Biochemist: The target is a hemerythrin-like domain-containing protein from Gammaproteobacteria.

Target sequence: MKMQWTDEYEIGIGVIDGQHQRIVEYINRIDDFEQSGDQEAMNDVLASLVDYTLSHFAFEEALMEDVGYQELAEHKLTHDSFRRQIERLKARHDQGEKVAVELSEMLLTWLLKHIMTDDQSYAPQVRKQLLTTPMQEQKNWVRRATERFFS

Starting minibinder sequence: SSEEEEERLKRVYKERVEEALDEYEEDYVASGGDDAEENFALFMVLLFEVQLILAEYKRVRRELRRRRQ

Backbone model:
Amino acid sequence: MKMQWTDEYEIGIGVIDGQHQRIVEYINRIDDFEQSGDQEAMNDVLASLVDYTLSHFAFEEALMEDVGYQELAEHKLTHDSFRRQIERLKARHDQGEKVAVELSEMLLTWLLKHIMTDDQSYAPQVRKQLLTTPMQEQKNWVRRATERFFS
Amino acid sequence: SSEEEEERLKRVYKERVEEALDEYEEDYVASGGDDAEENFALFMVLLFEVQLILAEYKRVRRELRRRRQ
């Protein structure tokens, strides 16, 4: 299924809205690969998208932990629920089911909704903390969050 | 050796993360650091770039290991 970018996905920050549009474009490419039947390319792109999604969750959780975000525990429950759904679909894929399109649609829908919800629910606290946290410490938040991915 | 190639790969992508952090610093300094909307937008761009770098690293590492199997 192809997604068109519409105003309902915009959050009014031009750079961030462009990033959301790029995510939609990547998901549409997965749909094109499914229709072409190049199964090996499809599997590689799907694996990369799953890795990106799970890495995003782990990265966000580490950053929230470092900044002391008060709703981290509830946020992690949402991530864990979605991670379990990804694992179930991945297991069906490993058993030979054709679930690539279903997984990409689930990722698109969930990621777009999650991004919009996160911006609405925690953005005021992040904006405030960015103003009160020295820029070098902000960079350290990001460094610490990335360290687990290189091990 | 295989271990040396993976360490070289890690170094390359860690450098890309540092380059993204340097670009963030430059943009942050140019903005003055006192506008909450601009700071948030710059930080979100940084997070997106870093996540893309990490995803690419994992993809390339997986391909490297596959070629050796």
């Amino acid at each position: 299924m192809k997604m068109q970018w519409t105003d309902e996905y915009e959050i009014g920050i031009g750079v961030i809205d462009g990033q959301h549009q790029r995510i939609v474009e990547y998901i549409n490419r997965i749909d094109d690969f499914e229709q072409s039947g190049d199964q090996e390319a499809m599997n590689d792109v799907l694996a990369s998208l799953v890795d990106y999604t799970l890495s995003h969750f782990a990265f966000e959780e580490a950053l929230m932990e470092d900044v002391g975000y008060q709703e981290l525990a509830e946020h992690k429950l949402t991530h864990d629920s979605f991670r379990r759904q990804i694992e179930r679909l991945k297991a069906r894929h490993d058993q030979g089911e054709k679930v690539a399109v279903e997984l990409s649609e689930m990722l698109l829908t969930w990621l777009l909704k999650h991004i919009m919800t996160d911006d609405q629910s925690y953005a005021p606290q992040v904006r405030k903390q960015l103003l009160t946290t020295p820029m070098q410490e902000q960079k350290n938040w990001v460094r610490r969050a990335t360290e687990r991915f290189f091990s | 050796s295989s271990e040396e190639e993976e360490e070289r790969l890690k170094r390359v992508y860690k450098e890309r993360v540092e380059e993204a952090l340097d670009e963030y610093e430059e943009d942050y300094v140019a903005s003055g650091g006192d506008d909450a909307e601009e700071n948030f937008a710059l930080f979100m761009v940084l997070l997106f770039e870093v996540q893309l770098i990490l995803a690419e690293y994992k993809r390339v590492r997986r391909e490297l290991r596959r070629r050796r199997q």

Structural biologist: All structures and binding effects here come from computed models of the complex, not from measurements.

Biochemist: Could p.Tyr28Thr with p.Asp34Trp cost the binder some of its grip?

Structural biologist: No, the predicted grip stays about the same, so the starting design is kept. In the binder's first helix, Thr28 rests against target Met135 as tyrosine did. Its loop residue Asp34 only grazed target Leu131, and tryptophan finds no lasting partner.

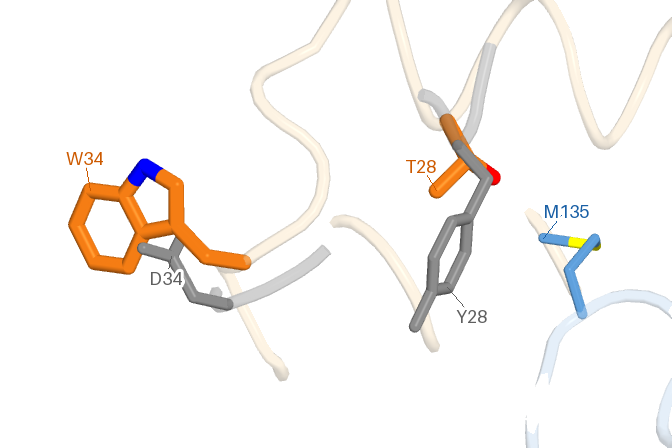
Substitutions p.Tyr28Thr and p.Asp34Trp with target Met135, the old binder overlaid on the new pose, with old side chains gray, new ones orange and target residues blue. These views use one predicted model apiece and draw its polar contacts as dashes; the description keeps to bonds found in a majority of the models.

Biochemist: Would p.Leu21Phe with p.Asp34Glu disrupt binding?

Structural biologist: Yes, binding is predicted to weaken, and neither is kept. Phe21 meets target Lys139, Val142 and Arg143, as leucine did, while Glu34 has no stable contact. The binder shifts, losing its Lys10 hydrogen bond to the target's Phe150 backbone and its Glu37 salt bridge to target Arg127. The bulkier ring may cause that movement.

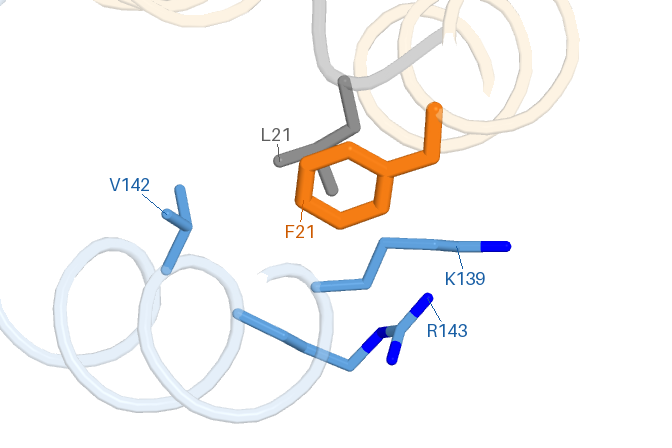
Substitution p.Leu21Phe with target Lys139, Val142 and Arg143.

Biochemist: Is the mutant with p.Val45Ile and p.Gln51Ser expected to keep, gain or lose binding?

Structural biologist: It is expected to keep it, and the starting design stays. In the binder's second helix, Ile45 touches target Val15 as valine did. Gln51 lay against target Tyr52, His56 and Phe59, hydrogen-bonding to His56. The shorter serine hardly reaches them, suggesting that glutamine contributes little here.

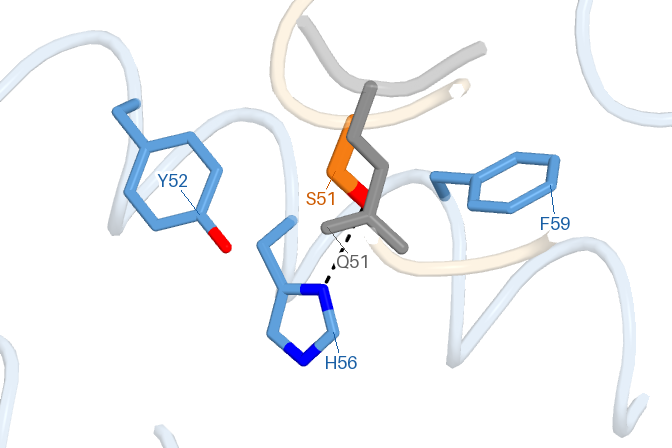
Substitution p.Gln51Ser with target Tyr52, His56 and Phe59.

Biochemist: Do p.Phe40Tyr and p.Phe48Met disrupt association with the target?

Structural biologist: No, predicted association improves greatly, making this the best design so far. Phe40 lay among target Ile13, Ala123, Val126, Arg127 and Leu130. Tyrosine, with its added hydroxyl, hydrogen-bonds to the target's Gly12 backbone and lies against Arg127, Leu130 and Leu131. Binder position 48 trades the target's polar Gln19 and Arg22 for Val15, a plausible match for flexible, nonpolar methionine. Either substitution could drive the gain.

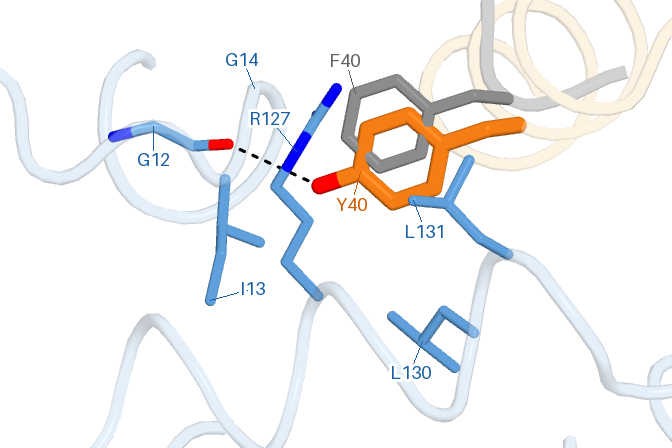
Substitution p.Phe40Tyr with target Gly12, Ile13, Arg127, Leu130 and Leu131, the old binder overlaid on the new pose.

Biochemist: Could p.Tyr13Phe with p.Glu25Pro loosen that new design's grip?

Structural biologist: Yes, the modelled grip loosens sharply, so both are dropped. Phe13 preserves tyrosine's contact with target Phe150. Glu25 touched target Met135 and formed a salt bridge with Lys139, whereas proline only brushes them. Lacking a backbone amide hydrogen, proline may also distort the first helix, which would fit binder Tyr24 losing its hydrogen bond to target Gln138.

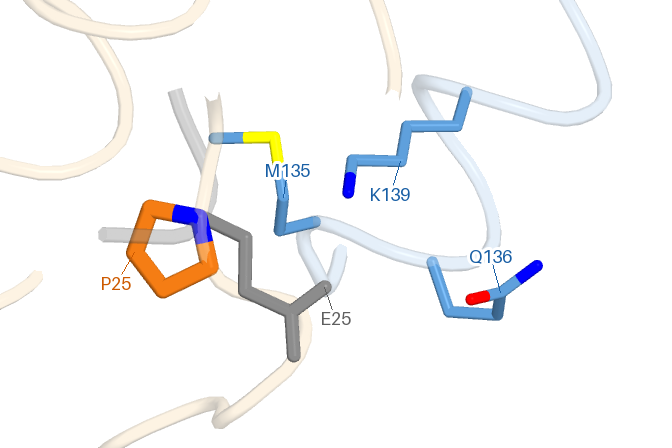
Substitution p.Glu25Pro with target Met135, Gln136 and Lys139.

Biochemist: Would p.Leu21Tyr with p.Leu46Tyr disrupt binding?

Structural biologist: Yes, computed binding declines, and the pair is set aside. Tyr21 keeps target Lys139 but leaves Val142 and Arg143 for Met135, bonding to its backbone. Tyr46 settles against target Val142, which Leu46 scarcely reached. Binder Glu25 and Glu37 lose their salt bridges, so accommodating two large rings may cost more than it returns.

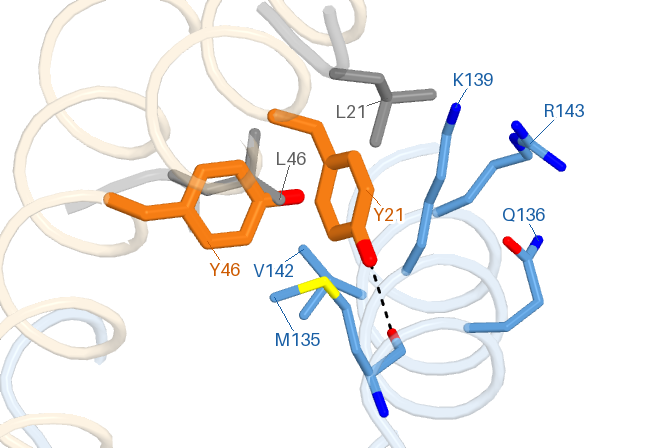
Substitutions p.Leu21Tyr and p.Leu46Tyr with target Met135, Lys139, Val142 and Arg143.

Biochemist: Should the mutant with p.Lys14His, p.Glu25Asp and p.Met48Ile keep, gain or lose binding?

Structural biologist: It is predicted to lose some binding and is not retained. His14 replaces lysine's salt bridge to target Glu147 with a hydrogen bond. The shorter Asp25 still pairs with target Lys139 but misses Met135, while Ile48 maintains contact with target Val15. Thinner contacts along the first helix may be responsible, though no substitution is isolated.

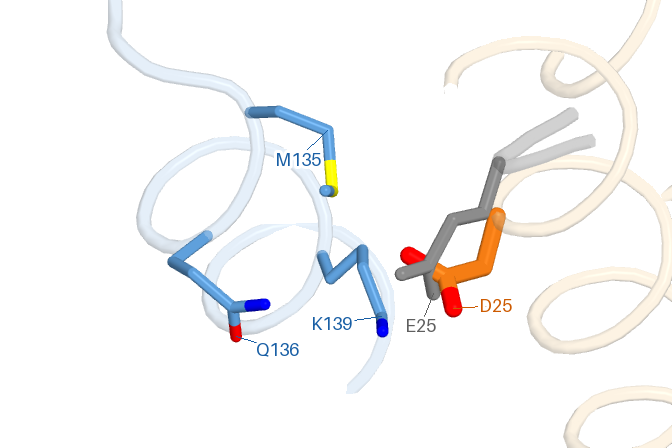
Substitution p.Glu25Asp with target Met135, Gln136 and Lys139.

Biochemist: Do p.Lys10Glu and p.Tyr28Ile disrupt association?

Structural biologist: Yes, association suffers in the prediction, so neither carries forward. Glu10 still touches target Phe150, but loses lysine's hydrogen bond to that backbone and brings a negative charge near target Glu147. Ile28 retains contact with target Met135. Since threonine was tolerated at binder position 28, charge repulsion seems the likelier cause.

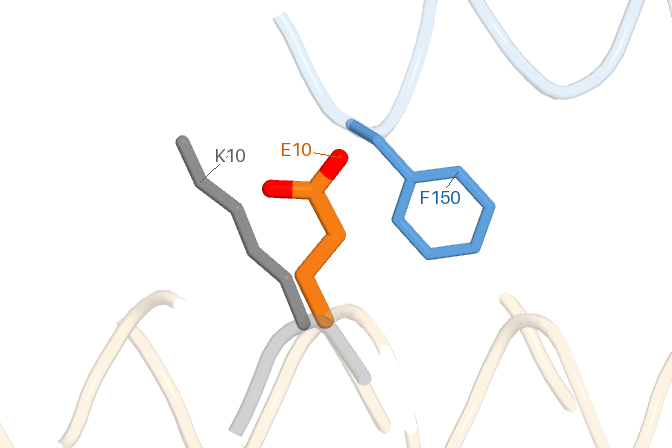
Substitution p.Lys10Glu with target Phe150.

Biochemist: Could p.Glu37Gln, p.Leu46Asp and p.Leu54Phe cost the binder some grip?

Structural biologist: Yes, the expected grip is far weaker, and all three are discarded. Previously, Glu37 paired with target Arg127, Leu46 skimmed target Val142, and Leu54 nestled among target Thr146, Phe149 and Phe150. The mutant cannot be placed reliably on the target, so there are no new contacts to explain the loss.

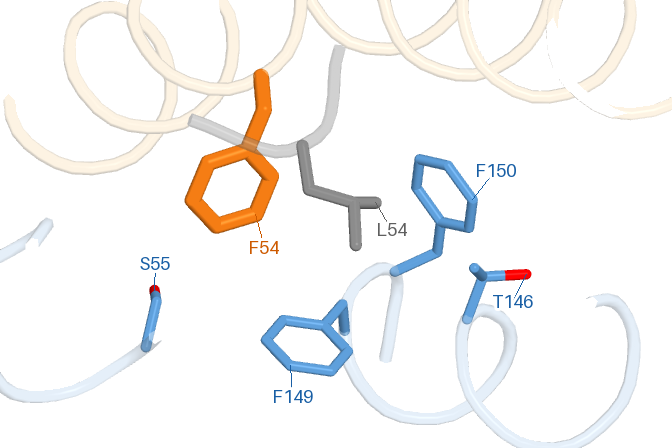
Substitution p.Leu54Phe with target Ser55, Thr146, Phe149 and Phe150, the mutant overlaid on the earlier design's pose.

Biochemist: Would p.Leu21Asn, p.Ala55Tyr and p.Arg62Pro disrupt binding?

Structural biologist: No, predicted binding looks undisturbed, and the best design so far stands. Asn21 gives up target Arg143 but bonds to the Lys139 backbone. Where Ala55 had no regular partner, tyrosine hydrogen-bonds to target Tyr26 and touches target Asp51 and Tyr52. Pro62 forfeits arginine's salt bridge to that same aspartate. Gains and losses may cancel.

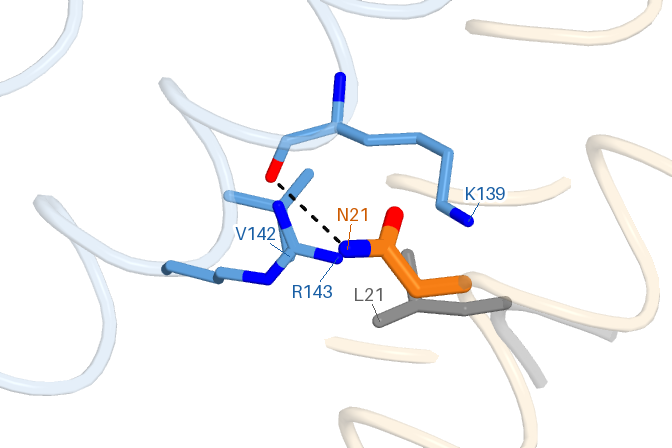
Substitution p.Leu21Asn with target Lys139, Val142 and Arg143.

Biochemist: With p.Tyr40Glu, p.Val50Asn and p.Gln51Met, is binding likely to hold, rise or fall?

Structural biologist: It is predicted to fall steeply, so none is kept. Glu40 loses tyrosine's bond to target Gly12 and its packing against Arg127 and Leu130, leaving only Leu131. Asn50 stays beside target Val142 and adds a hydrogen bond to Thr146, while Met51 loses glutamine's bond to target Tyr52. Replacing a well-packed ring with a charge beside leucines plausibly contributes.

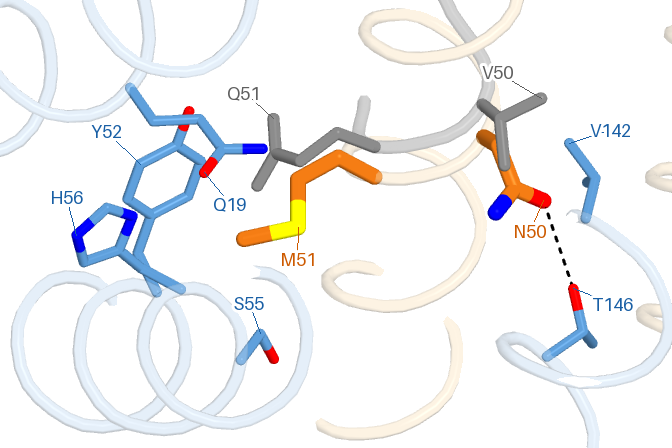
Substitutions p.Gln51Met and p.Val50Asn with target Gln19, Tyr52, Ser55, Val142 and Thr146.

Biochemist: Do p.Tyr13Ser, p.Ala36Pro and p.Gln51Asp disrupt association?

Structural biologist: No, modelled association is much stronger, and this becomes the best design so far. Ser13 still touches target Phe150, and Pro36, like alanine, only grazes target Leu131. Binder Asp51 keeps glutamine's hydrogen bond to target Tyr52, adds one to Gln19 and forms a salt bridge with Arg22. That charge pairing is the most evident explanation, although the three substitutions come together. Binder Tyr57 and Lys58 also gain hydrogen bonds, to the target's Phe150 backbone and Ser55 respectively.

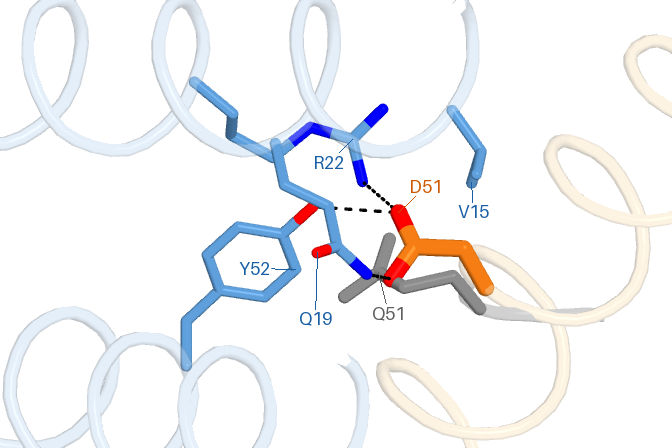
Substitution p.Gln51Asp with target Val15, Gln19, Arg22 and Tyr52.

Biochemist: Could p.Leu47Ala with p.Tyr57Pro weaken this design's grip?

Structural biologist: Yes, the predicted grip slackens greatly, and both are dropped. Leu47 spanned target Val15 and Phe59, but alanine reaches only Val15. Pro57 loses both the packing and the backbone bond that tyrosine made with target Phe150. Reduced hydrophobic contact and a proline straining the second helix could each matter.

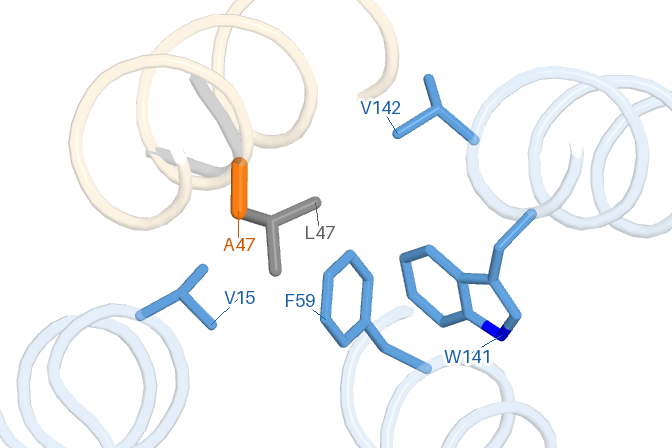
Substitution p.Leu47Ala with target Val15, Phe59, Trp141 and Val142.

Biochemist: Would p.Pro36Tyr with p.Lys58Ser disrupt binding?

Structural biologist: Yes, binding is computed to be weaker, so neither is adopted. Tyr36 meets target Leu131 more fully than proline did, and Ser58 exchanges lysine's bond to target Ser55 for contact with Tyr52. Binder Lys10 and Tyr40 both lose their bonds to the target backbone, which may outweigh the added packing.

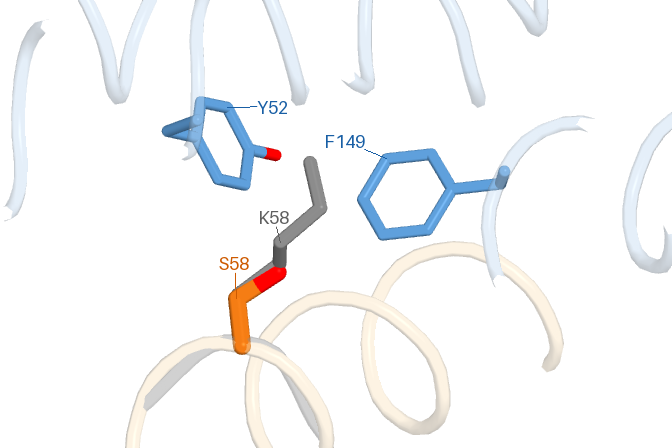
Substitution p.Lys58Ser with target Tyr52 and Phe149, the old binder overlaid on the new pose.

Biochemist: Is the mutant with p.Phe43Tyr and p.Arg61Leu expected to keep, gain or lose binding?

Structural biologist: It is expected to keep it, leaving the best design so far unchanged. Tyr43 retains target Leu130, Gln138 and Val142 but not Trp141. Leu61 loses arginine's bond to the target's Ser151 backbone, and binder Lys58 loses its bond to target Ser55, so both bonds appear dispensable.

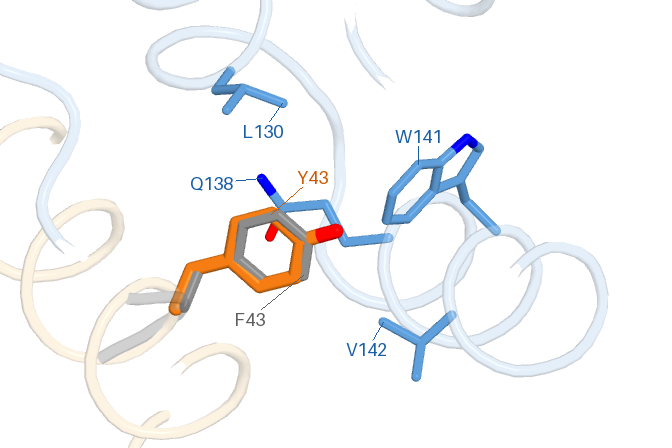
Substitution p.Phe43Tyr with target Leu130, Gln138, Trp141 and Val142.

Biochemist: Do p.Met44Tyr, p.Tyr57Ile and p.Lys58Ser disrupt association?

Structural biologist: Yes, predicted association weakens, and none is retained. Met44 lay across target Ile13, Gly14 and Val15, whereas tyrosine touches only Gly14, perhaps because a rigid ring follows that surface less well. Ile57 contacts target Phe150 without tyrosine's hydrogen bond, and Ser58 trades target Ser55 for Tyr52 and Phe149. Their separate effects are unresolved.

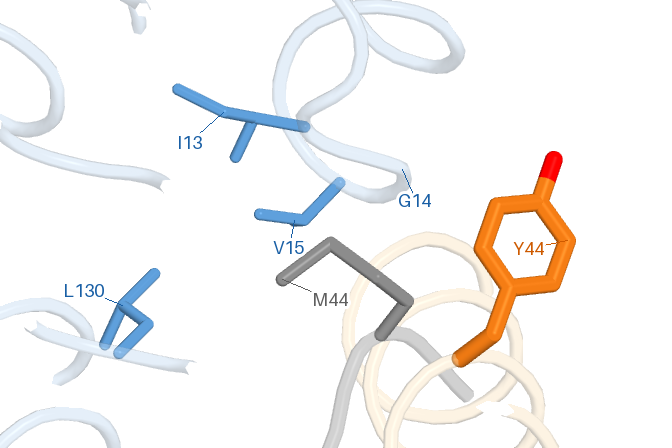
Substitution p.Met44Tyr with target Ile13, Gly14, Val15 and Leu130.

Biochemist: Which design is best overall?

Structural biologist: The one combining p.Phe40Tyr and p.Phe48Met with p.Tyr13Ser, p.Ala36Pro and p.Gln51Asp. It is predicted to bind far better than the start, with a confidently modelled interface.

Final sequence: SSEEEEERLKRVSKERVEEALDEYEEDYVASGGDDPEENYALFMVLLMEVDLILAEYKRVRRELRRRRQ

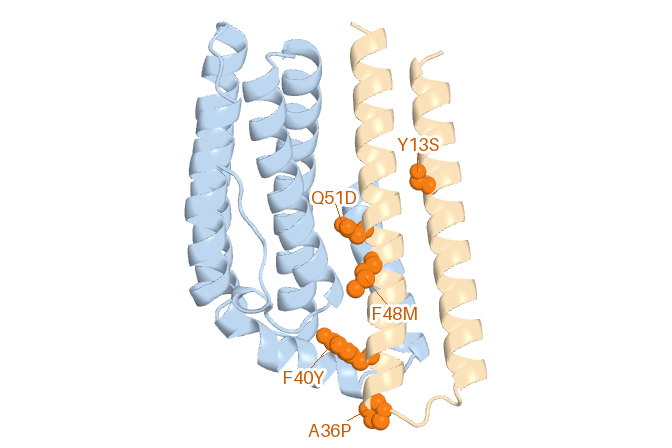
The final complex, with the target pale blue, the binder pale orange and side chains that differ from the start as orange spheres.

Biochemist: What does this target want from a binder?

Structural biologist: With the caveat that substitutions come in groups, the predictions favor hydrophobic packing flanked by well-matched polar groups. On the binder's second helix, that means tyrosine at 40 to reach the target's Gly12 backbone, flexible methionines at 44 and 48 around target Gly14 and Val15, and aspartate at 51 facing target Gln19, Arg22 and Tyr52. An aromatic ring at 43, leucines at 47 and 54, and tyrosine at 57 cover the target's nonpolar patches, including Leu130, Phe59 and Phe150.

On the first helix, they favor lysines at 10 and 14 near target Glu147 and Phe150, a moderately sized residue at 21, and glutamate at 25 against target Lys139. They disfavor mutants with rings at binder positions 21 or 44, acids at 10, 40 or 46, alanine at 47, or serine at 58. Proline depends on location: it is tolerated at 36 and 62, but accompanies large predicted losses at 25 and 57.